# Reading the interface between a minibinder and ribonuclease H

The target, ribonuclease H from Nothobranchius: MGLAACQHCSDDAIASVPPPSPPQTLLNHNHHYYDQSVCADLPTVYVDGSAFRHGPAPGAGVGVVWVDGDRRESQCYSLGERTSQFAEVAGIVIVLRGARDRGFRKLVICTDSDYTRLSFLCHLPSWKSNGFQTANRKPVKHEALFRACDILMTALDMHVYWRKVKGHSCAPSPEKELNDPGLF

The starting minibinder, 69 residues long: MSEKEKIEFKFDENGNVEKIYIYGPGLSAAGIKRAADFILDNLEKQLDLAEKGLFRSLTKEEAEEFLKE

Structure prediction before any mutation:
């Protein structure tokens, strides 16, 4: 199997690729797969970025729920007229600022976005080495947002553990606790 | 002893950041701190610059022209 993991994925293919579990062959110091034994005591943030096409003021937004021990906080951010994928990655920039404000250097980010999660876990190292270009030699979509996240995590020495959660799967609510983390 | 930092901020006529350019093999610790401080202090502006593609790496050719002034 190839020694250079995920270098051949394009932006369009990222959203449809199931989460592989290949070992990282490129250095990816700040991004890790979720591991319950490591992550059990870490603060957790649930982030959802989406675009809304409704009413006279369509827009995009980011929902954020922080869970740290018994404390829970939630916020919503309006992004104006942006795409859903923009909102998904912009949500990570927002979360990293939130982590800095809370003093978290290690945290779990829960997202239903394979596009976001796999971009950081599988593609970021190769993008940093090739100037953020896809296999078709086009700029990586949302390059600026990925660069912002990388700059923040480097400057703040942050580590993110990525957890896939069910979002738009319309999964039956196992109970309100999981689908509605609750507001304090 | 480290390579000279290759991050430039371009400002509009009102003093607001218009563009951020990154070129060369990477940012020094000071450059990373400066860029991180901008992002943290100006998140809404950072998101706007990102949408417009005004926060990106320059090609080698673009960087050579930019450094000539």
């Amino acid at each position: 199997m190839g020694l250079a993991a995920c270098q051949h994925c394009s932006d369009d293919a990222i959203a449809s690729v199931p989460p592989p579990s290949p070992p990282q062959t490129l250095l990816n110091h700040n991004h890790h797969y979720y591991d319950q034994s490591v992550c059990a005591d870490l603060p957790t943030v649930y982030v959802d970025g989406s675009a809304f096409r409704h009413g006279p003021a369509p827009g995009a937004g980011v929902g954020v729920v922080w869970v740290d021990g018994d404390r829970r906080e939630s916020q919503c951010y309006s992004l104006g007229e942006r795409t859903s994928q923009f909102a998904e990655v912009a949500g990570i920039v927002i979360v990293l600022r939130g982590a800095r404000d809370r003093g978290f250097r290690k945290l779990v980010i829960c997202t239903d976005s394979d596009y976001t999660r796999l971009s950081f876990l599988c593609h970021l190292p190769s993008w940093k080495s090739n100037g953020f270009q896809t296999a078709n030699r086009k700029p990586v979509k949302h390059e600026a947002l990925f660069r912002a996240c990388d700059i923040l995590m480097t400057a703040l020495d942050m580590h993110v553990y990525w957890r896939k959660v069910k979002g738009h799967s319309c999964a039956p609510s196992p109970e309100k606790e999981l689908n509605d983390p609750g507001l304090f | 002893m480290s390579e000279k930092e290759k991050i430039e901020f371009k400002f509009d006529e009102n003093g607001n950041v218009e563009k951020i350019y990154i070129y060369g093999p990477g940012l020094s610790a000071a450059g990373i701190k400066r860029a991180a401080d901008f992002i943290l202090d100006n998140l809404e502006k950072q998101l706007d610059l990102a949408e417009k593609g005004l926060f990106r790496s320059l090609t080698k050719e673009e960087a050579e022209e930019f450094l000539k002034e």

The target site was mostly helical. Nonpolar residues such as F86, V93, I94, L145, A148, I151 and L152 formed a surface bordered by the charged R82, R97, R100, E143 and R147. The starting binder met it with its first two helices and its third strand.

All structures and binding effects described here were computed, not measured. Each mutant was built from the best design so far, called the baseline, and compared with it. Swaps always refer to the binder.

## 1. P25N + S57T

This mutant ranked far lower than the starting design. The binder's loop residue P25 had made no lasting contact, while S57, in the third strand, had hydrogen-bonded to target E143 and R147. The model could not place the mutant reliably. Threonine keeps serine's hydroxyl, so the old contacts offered no clear explanation.

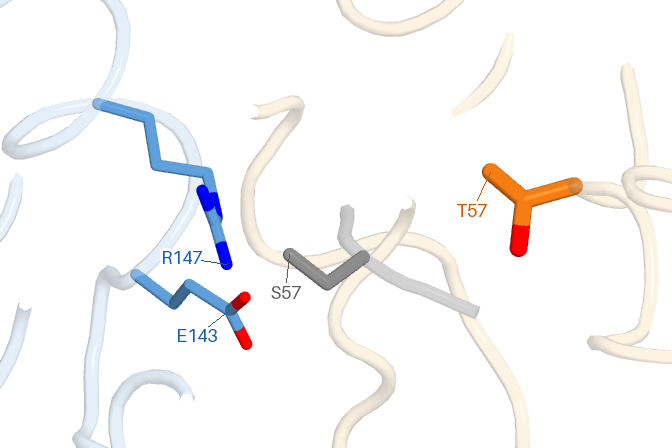
S57T laid onto the baseline pose near target E143 and R147, with the old side chain gray, the new one orange and target residues blue. The close-ups each come from a single predicted structure, whose polar contacts are dashed; the text counts only contacts that most of the models share.

## 2. L43P + S57T

The pair was predicted to be strongly deleterious, and no dependable pose emerged. In the binder's second helix, L43 had rested against target V93, I94 and R97. Proline lacks a backbone NH and may have disrupted that helix, although its effect was not separated from that of S57T.

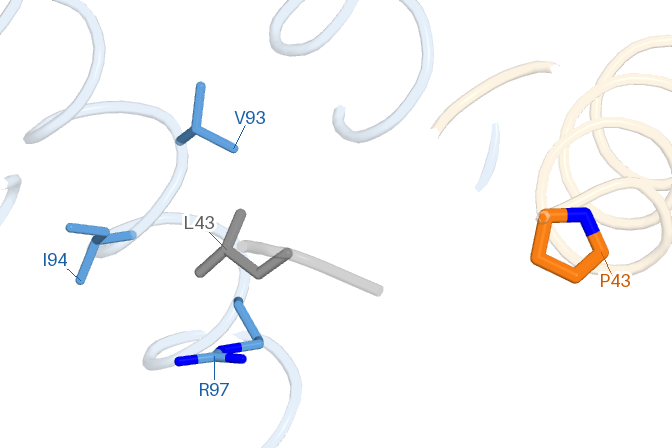
L43P laid onto the baseline pose beside target V93, I94 and R97.

## 3. F55L + S57D

By the model, this mutant was much less likely to bind, and its position was uncertain. The binder's F55 had covered target A144, R147, A148 and I151, a patch that leucine might fill less well. Aspartate at 57 would also bring negative charge near target E143. Either change could have been responsible.

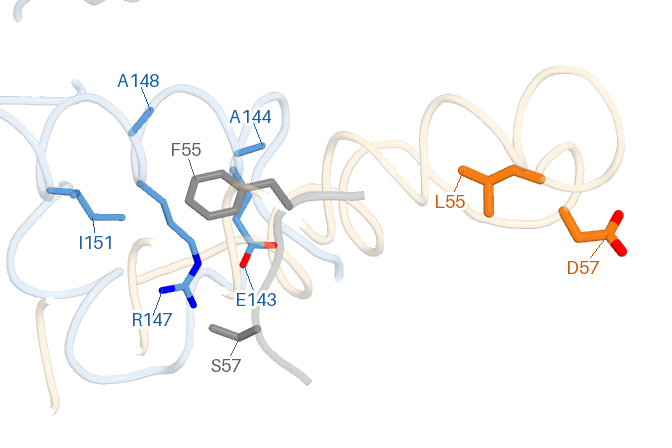
F55L + S57D laid onto the baseline pose near target E143, A144, R147, A148 and I151.

## 4. A36N + L43N

These swaps ranked far below the baseline and left the pose unresolved. A36, in the binder's first helix, had only grazed target I151, L152 and A155, while L43 had made firm nonpolar contact. Burying polar amides in such surroundings probably meant shedding water without gaining hydrogen bonds.

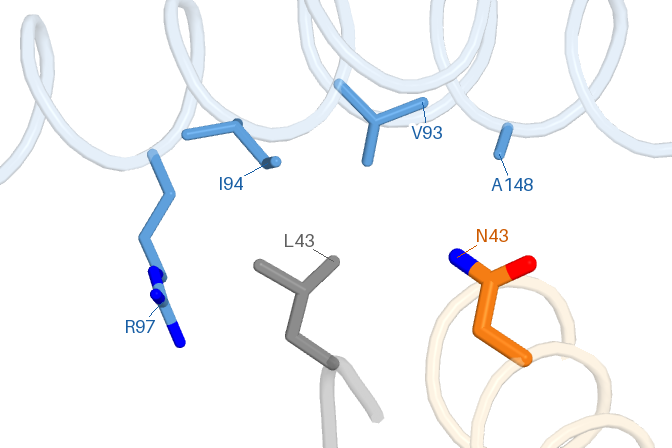
L43N laid onto the baseline pose among target V93, I94, R97 and A148.

## 5. A35S + L43G

A large fall in ranking followed, with no trustworthy pose. The binder's A35 had leaned on target I151, where serine would add a polar hydroxyl. Glycine at 43 removed the side chain that had reached target V93, I94 and R97. Both swaps may also have weakened their helices.

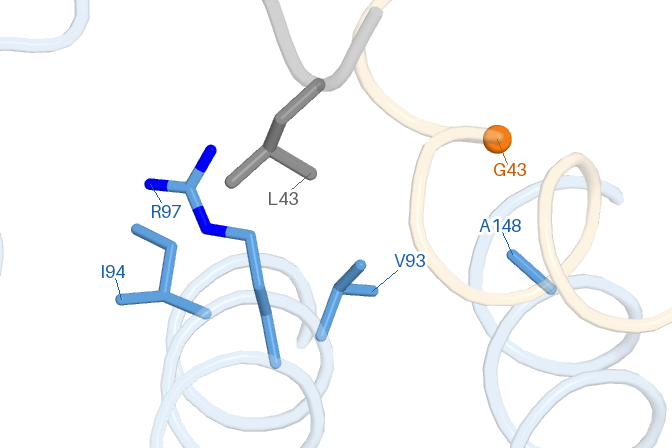
L43G laid onto the baseline pose facing target V93, I94, R97 and A148.

## 6. A50R + E51R

The model judged this mutant much less likely to bind and could not settle its placement. In the binder's second helix, A50 had fitted against target A144 and L145, while E51 had contacted target F86 and formed a salt bridge with R82. Arginine plausibly crowded the first position and replaced attraction with repulsion at the second.

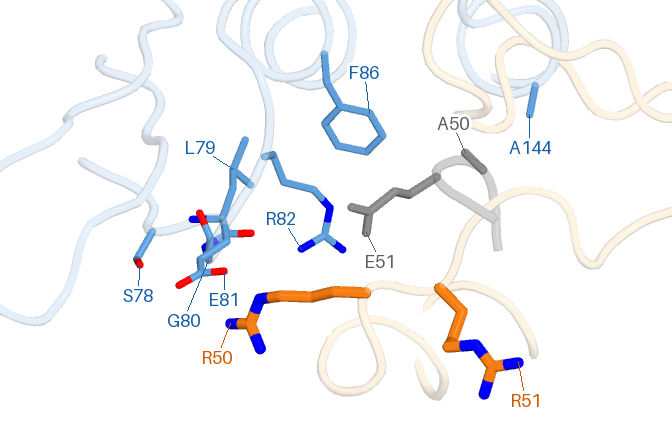
A50R + E51R laid onto the baseline pose near target R82, F86 and A144.

## 7. A30E + Q46F

This combination was predicted to be strongly beneficial and became the baseline. Position 30, in the binder's first helix, made no persistent contact before or after. In the second helix, Q46 had merely brushed target A144 and A148, whereas F46 nestled against V93, L145 and A148. Meanwhile, binder I39 lost target I151, and binder L43 lost target V93.

An aromatic ring suits this nonpolar patch, but the gain belonged to the pair, since neither swap was tested alone.

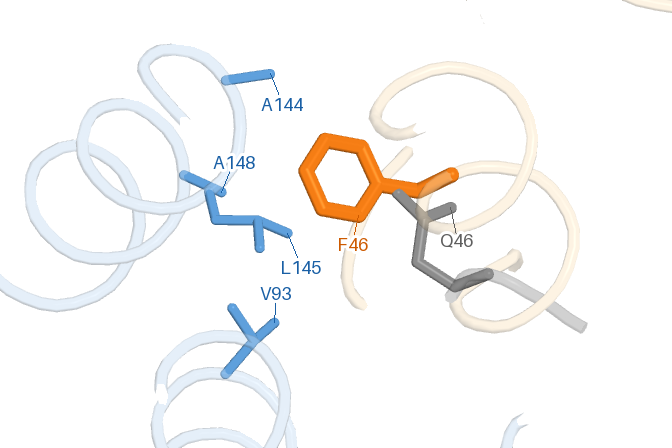
Q46F beside target V93, A144, L145 and A148.

## 8. A35K + L40Y

The mutant ranked far lower, and the model found no convincing pose. In the binder's first helix, A35 had touched target I151, and L40 had lain against target R97, R100 and L152. Lysine's charge and tyrosine's bulk may each have been hard to accommodate.

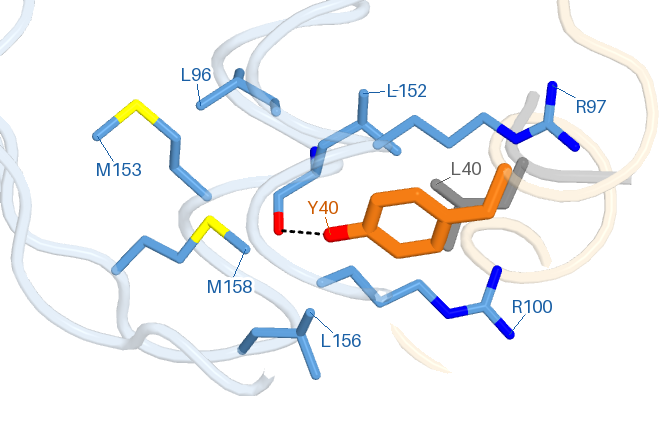
L40Y among target residues including R97, R100 and L152.

## 9. I22A + F46V

These swaps were predicted to be about neutral, so the baseline stayed. Shortening I22, in the binder's second strand, left only a faint contact with target R147, and V46 kept none of the ring's steady contacts. However, binder I39 regained target I151, and binder L43 reached target V93 and F184, although binder L47 lost target F86.

Neighbors may therefore have compensated. The ring at 46 was evidently not essential in this setting.

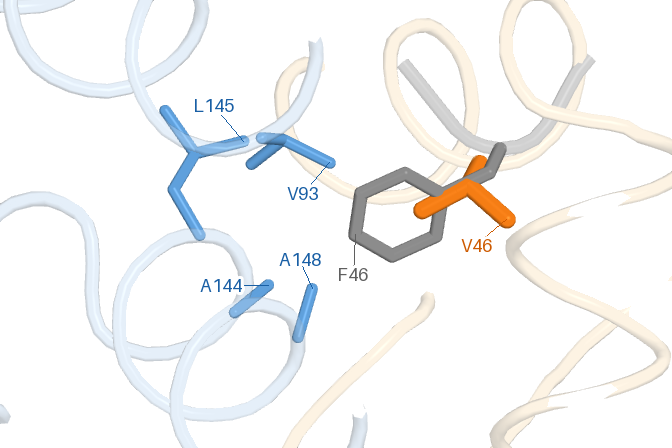
F46V facing target V93, A144, L145 and A148.

## 10. L43F + F55H

By the model, binding became much less likely. The binder's F43 kept leucine's contacts with target I94 and R97 and added V93, but H55 lost phenylalanine's hold on target A144 and I151. The pose shifted: binder S57 lost hydrogen bonds to target E143 and R147, and binder L27 left target I151.

Gains elsewhere, including a salt bridge from binder D48 to target R82, did not make up for it. The more polar histidine may have loosened the strand, or the larger F43 may have displaced the binder.

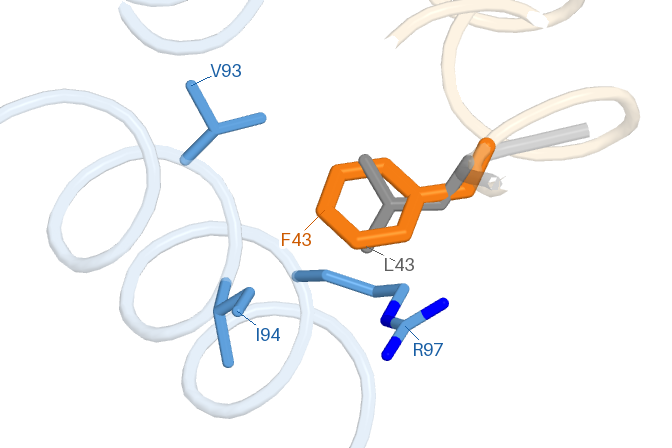
L43F against target V93, I94 and R97.

## 11. N16D + P25N

This mutant ranked higher and was carried forward. Both swaps lay in binder loops. Position 16 stayed clear of the target, while N25, unlike proline, lightly touched target K128, S129, N130, G131 and R147. A small amide may suit that polar edge, though N16D could also have contributed. P25N had appeared in the first mutant too, so its effect seemed to depend on the accompanying sequence.

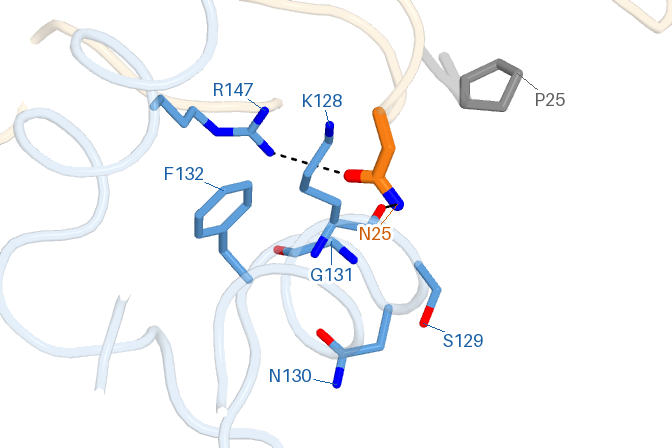
P25N near target K128, S129, N130, G131 and R147.

## 12. N25Q + R56M

The changes were predicted to be deleterious. The binder's longer Q25 retained only a light touch on target K128, and M56, in the third strand, lost arginine's slight contact with target E143. Binder S57 lost its hydrogen bonds to E143, and binder L27 lost target I151, although binder A36 gained target L152. Removing a positive charge near E143 may have hurt, as may the altered reach at 25.

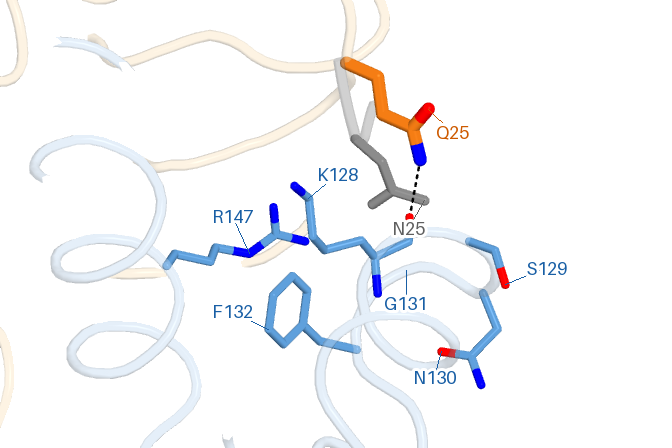
N25Q near target K128, S129, N130, G131 and R147.

## 13. I39K + E51M

This pair ranked far beneath the baseline and could not be positioned with confidence. I39, in the binder's first helix, had sat against target A148 and L152, a poor environment for a charge. Methionine at 51 could not keep the salt bridge to target R82. Both losses were plausible causes.

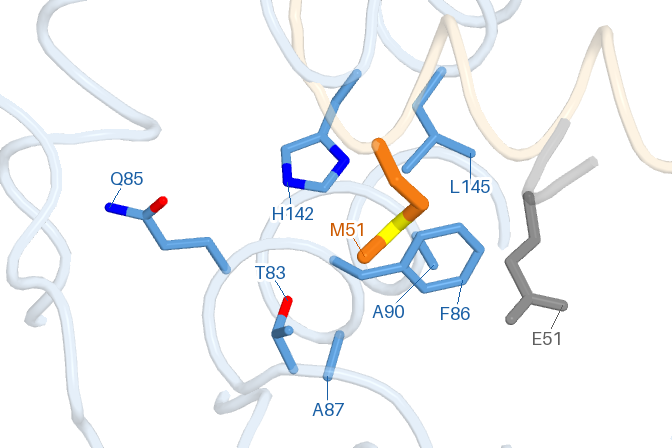
E51M laid onto the baseline pose near target F86, A90 and L145.

## 14. G26N + L58A

The model rated this mutant more likely to bind, making it the new baseline. Neither binder loop position held a steady target contact before or after, so the contacts did not explain the improvement.

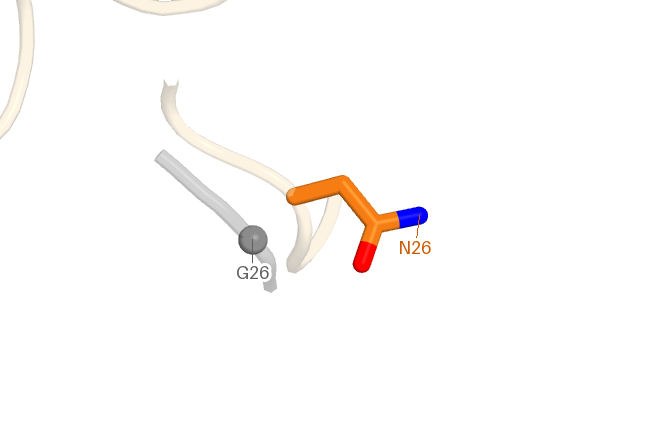
G26N, with no target residue close enough to be drawn.

## 15. K19G + S57T

The ranking was essentially unchanged, and neither swap was kept. Position 19, in the binder's second strand, remained out of contact. T57 preserved serine's hydrogen bonds to target E143, R147 and the G131 backbone, and binder L43 gained target L183. Threonine was thus tolerated here, which cautioned against blaming it alone for the first two mutants.

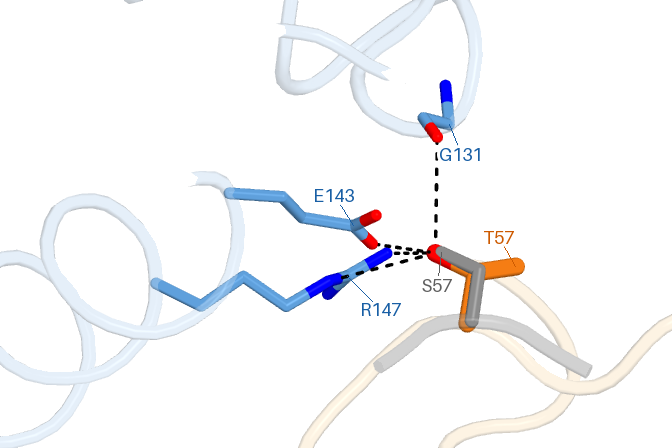
S57T beside target G131, E143 and R147.

## The overall best design

Mutant 14 finished on top, carrying N16D + P25N + G26N + A30E + Q46F + L58A. It ranked far higher than the start and had a confidently predicted interface, in which binder N25 hydrogen-bonded to the backbone of target S129.

Its sequence: MSEKEKIEFKFDENGDVEKIYIYGNNLSAEGIKRAADFILDNLEKFLDLAEKGLFRSATKEEAEEFLKE

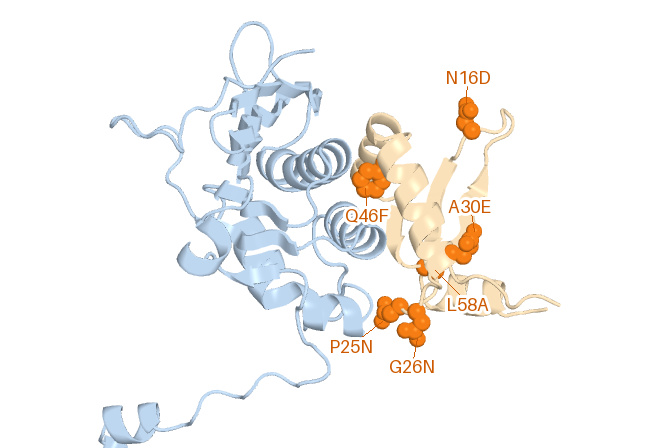
The final complex, with the target pale blue, the binder pale orange and side chains that differ from the start as orange spheres.

## What this target wants from a binder

The predictions favored a nonpolar core: binder I32, I39, L40 and L43 along the target helices, small alanines at 35 and 50, and F55 over target A144, R147 and I151. Phenylalanine at binder 46 fitted against target V93, L145 and A148, but was replaceable.

At the rim, they favored an acidic side chain at binder 51 for target R82, a small hydroxyl at 57 for target E143 and R147, and, in the later designs, asparagine at 25 near target S129.

They disfavored mutants with polar or charged residues in the core, proline or glycine at 43, or no negative charge at 51. Because every swap had a partner, these preferences remained inferences from pairs.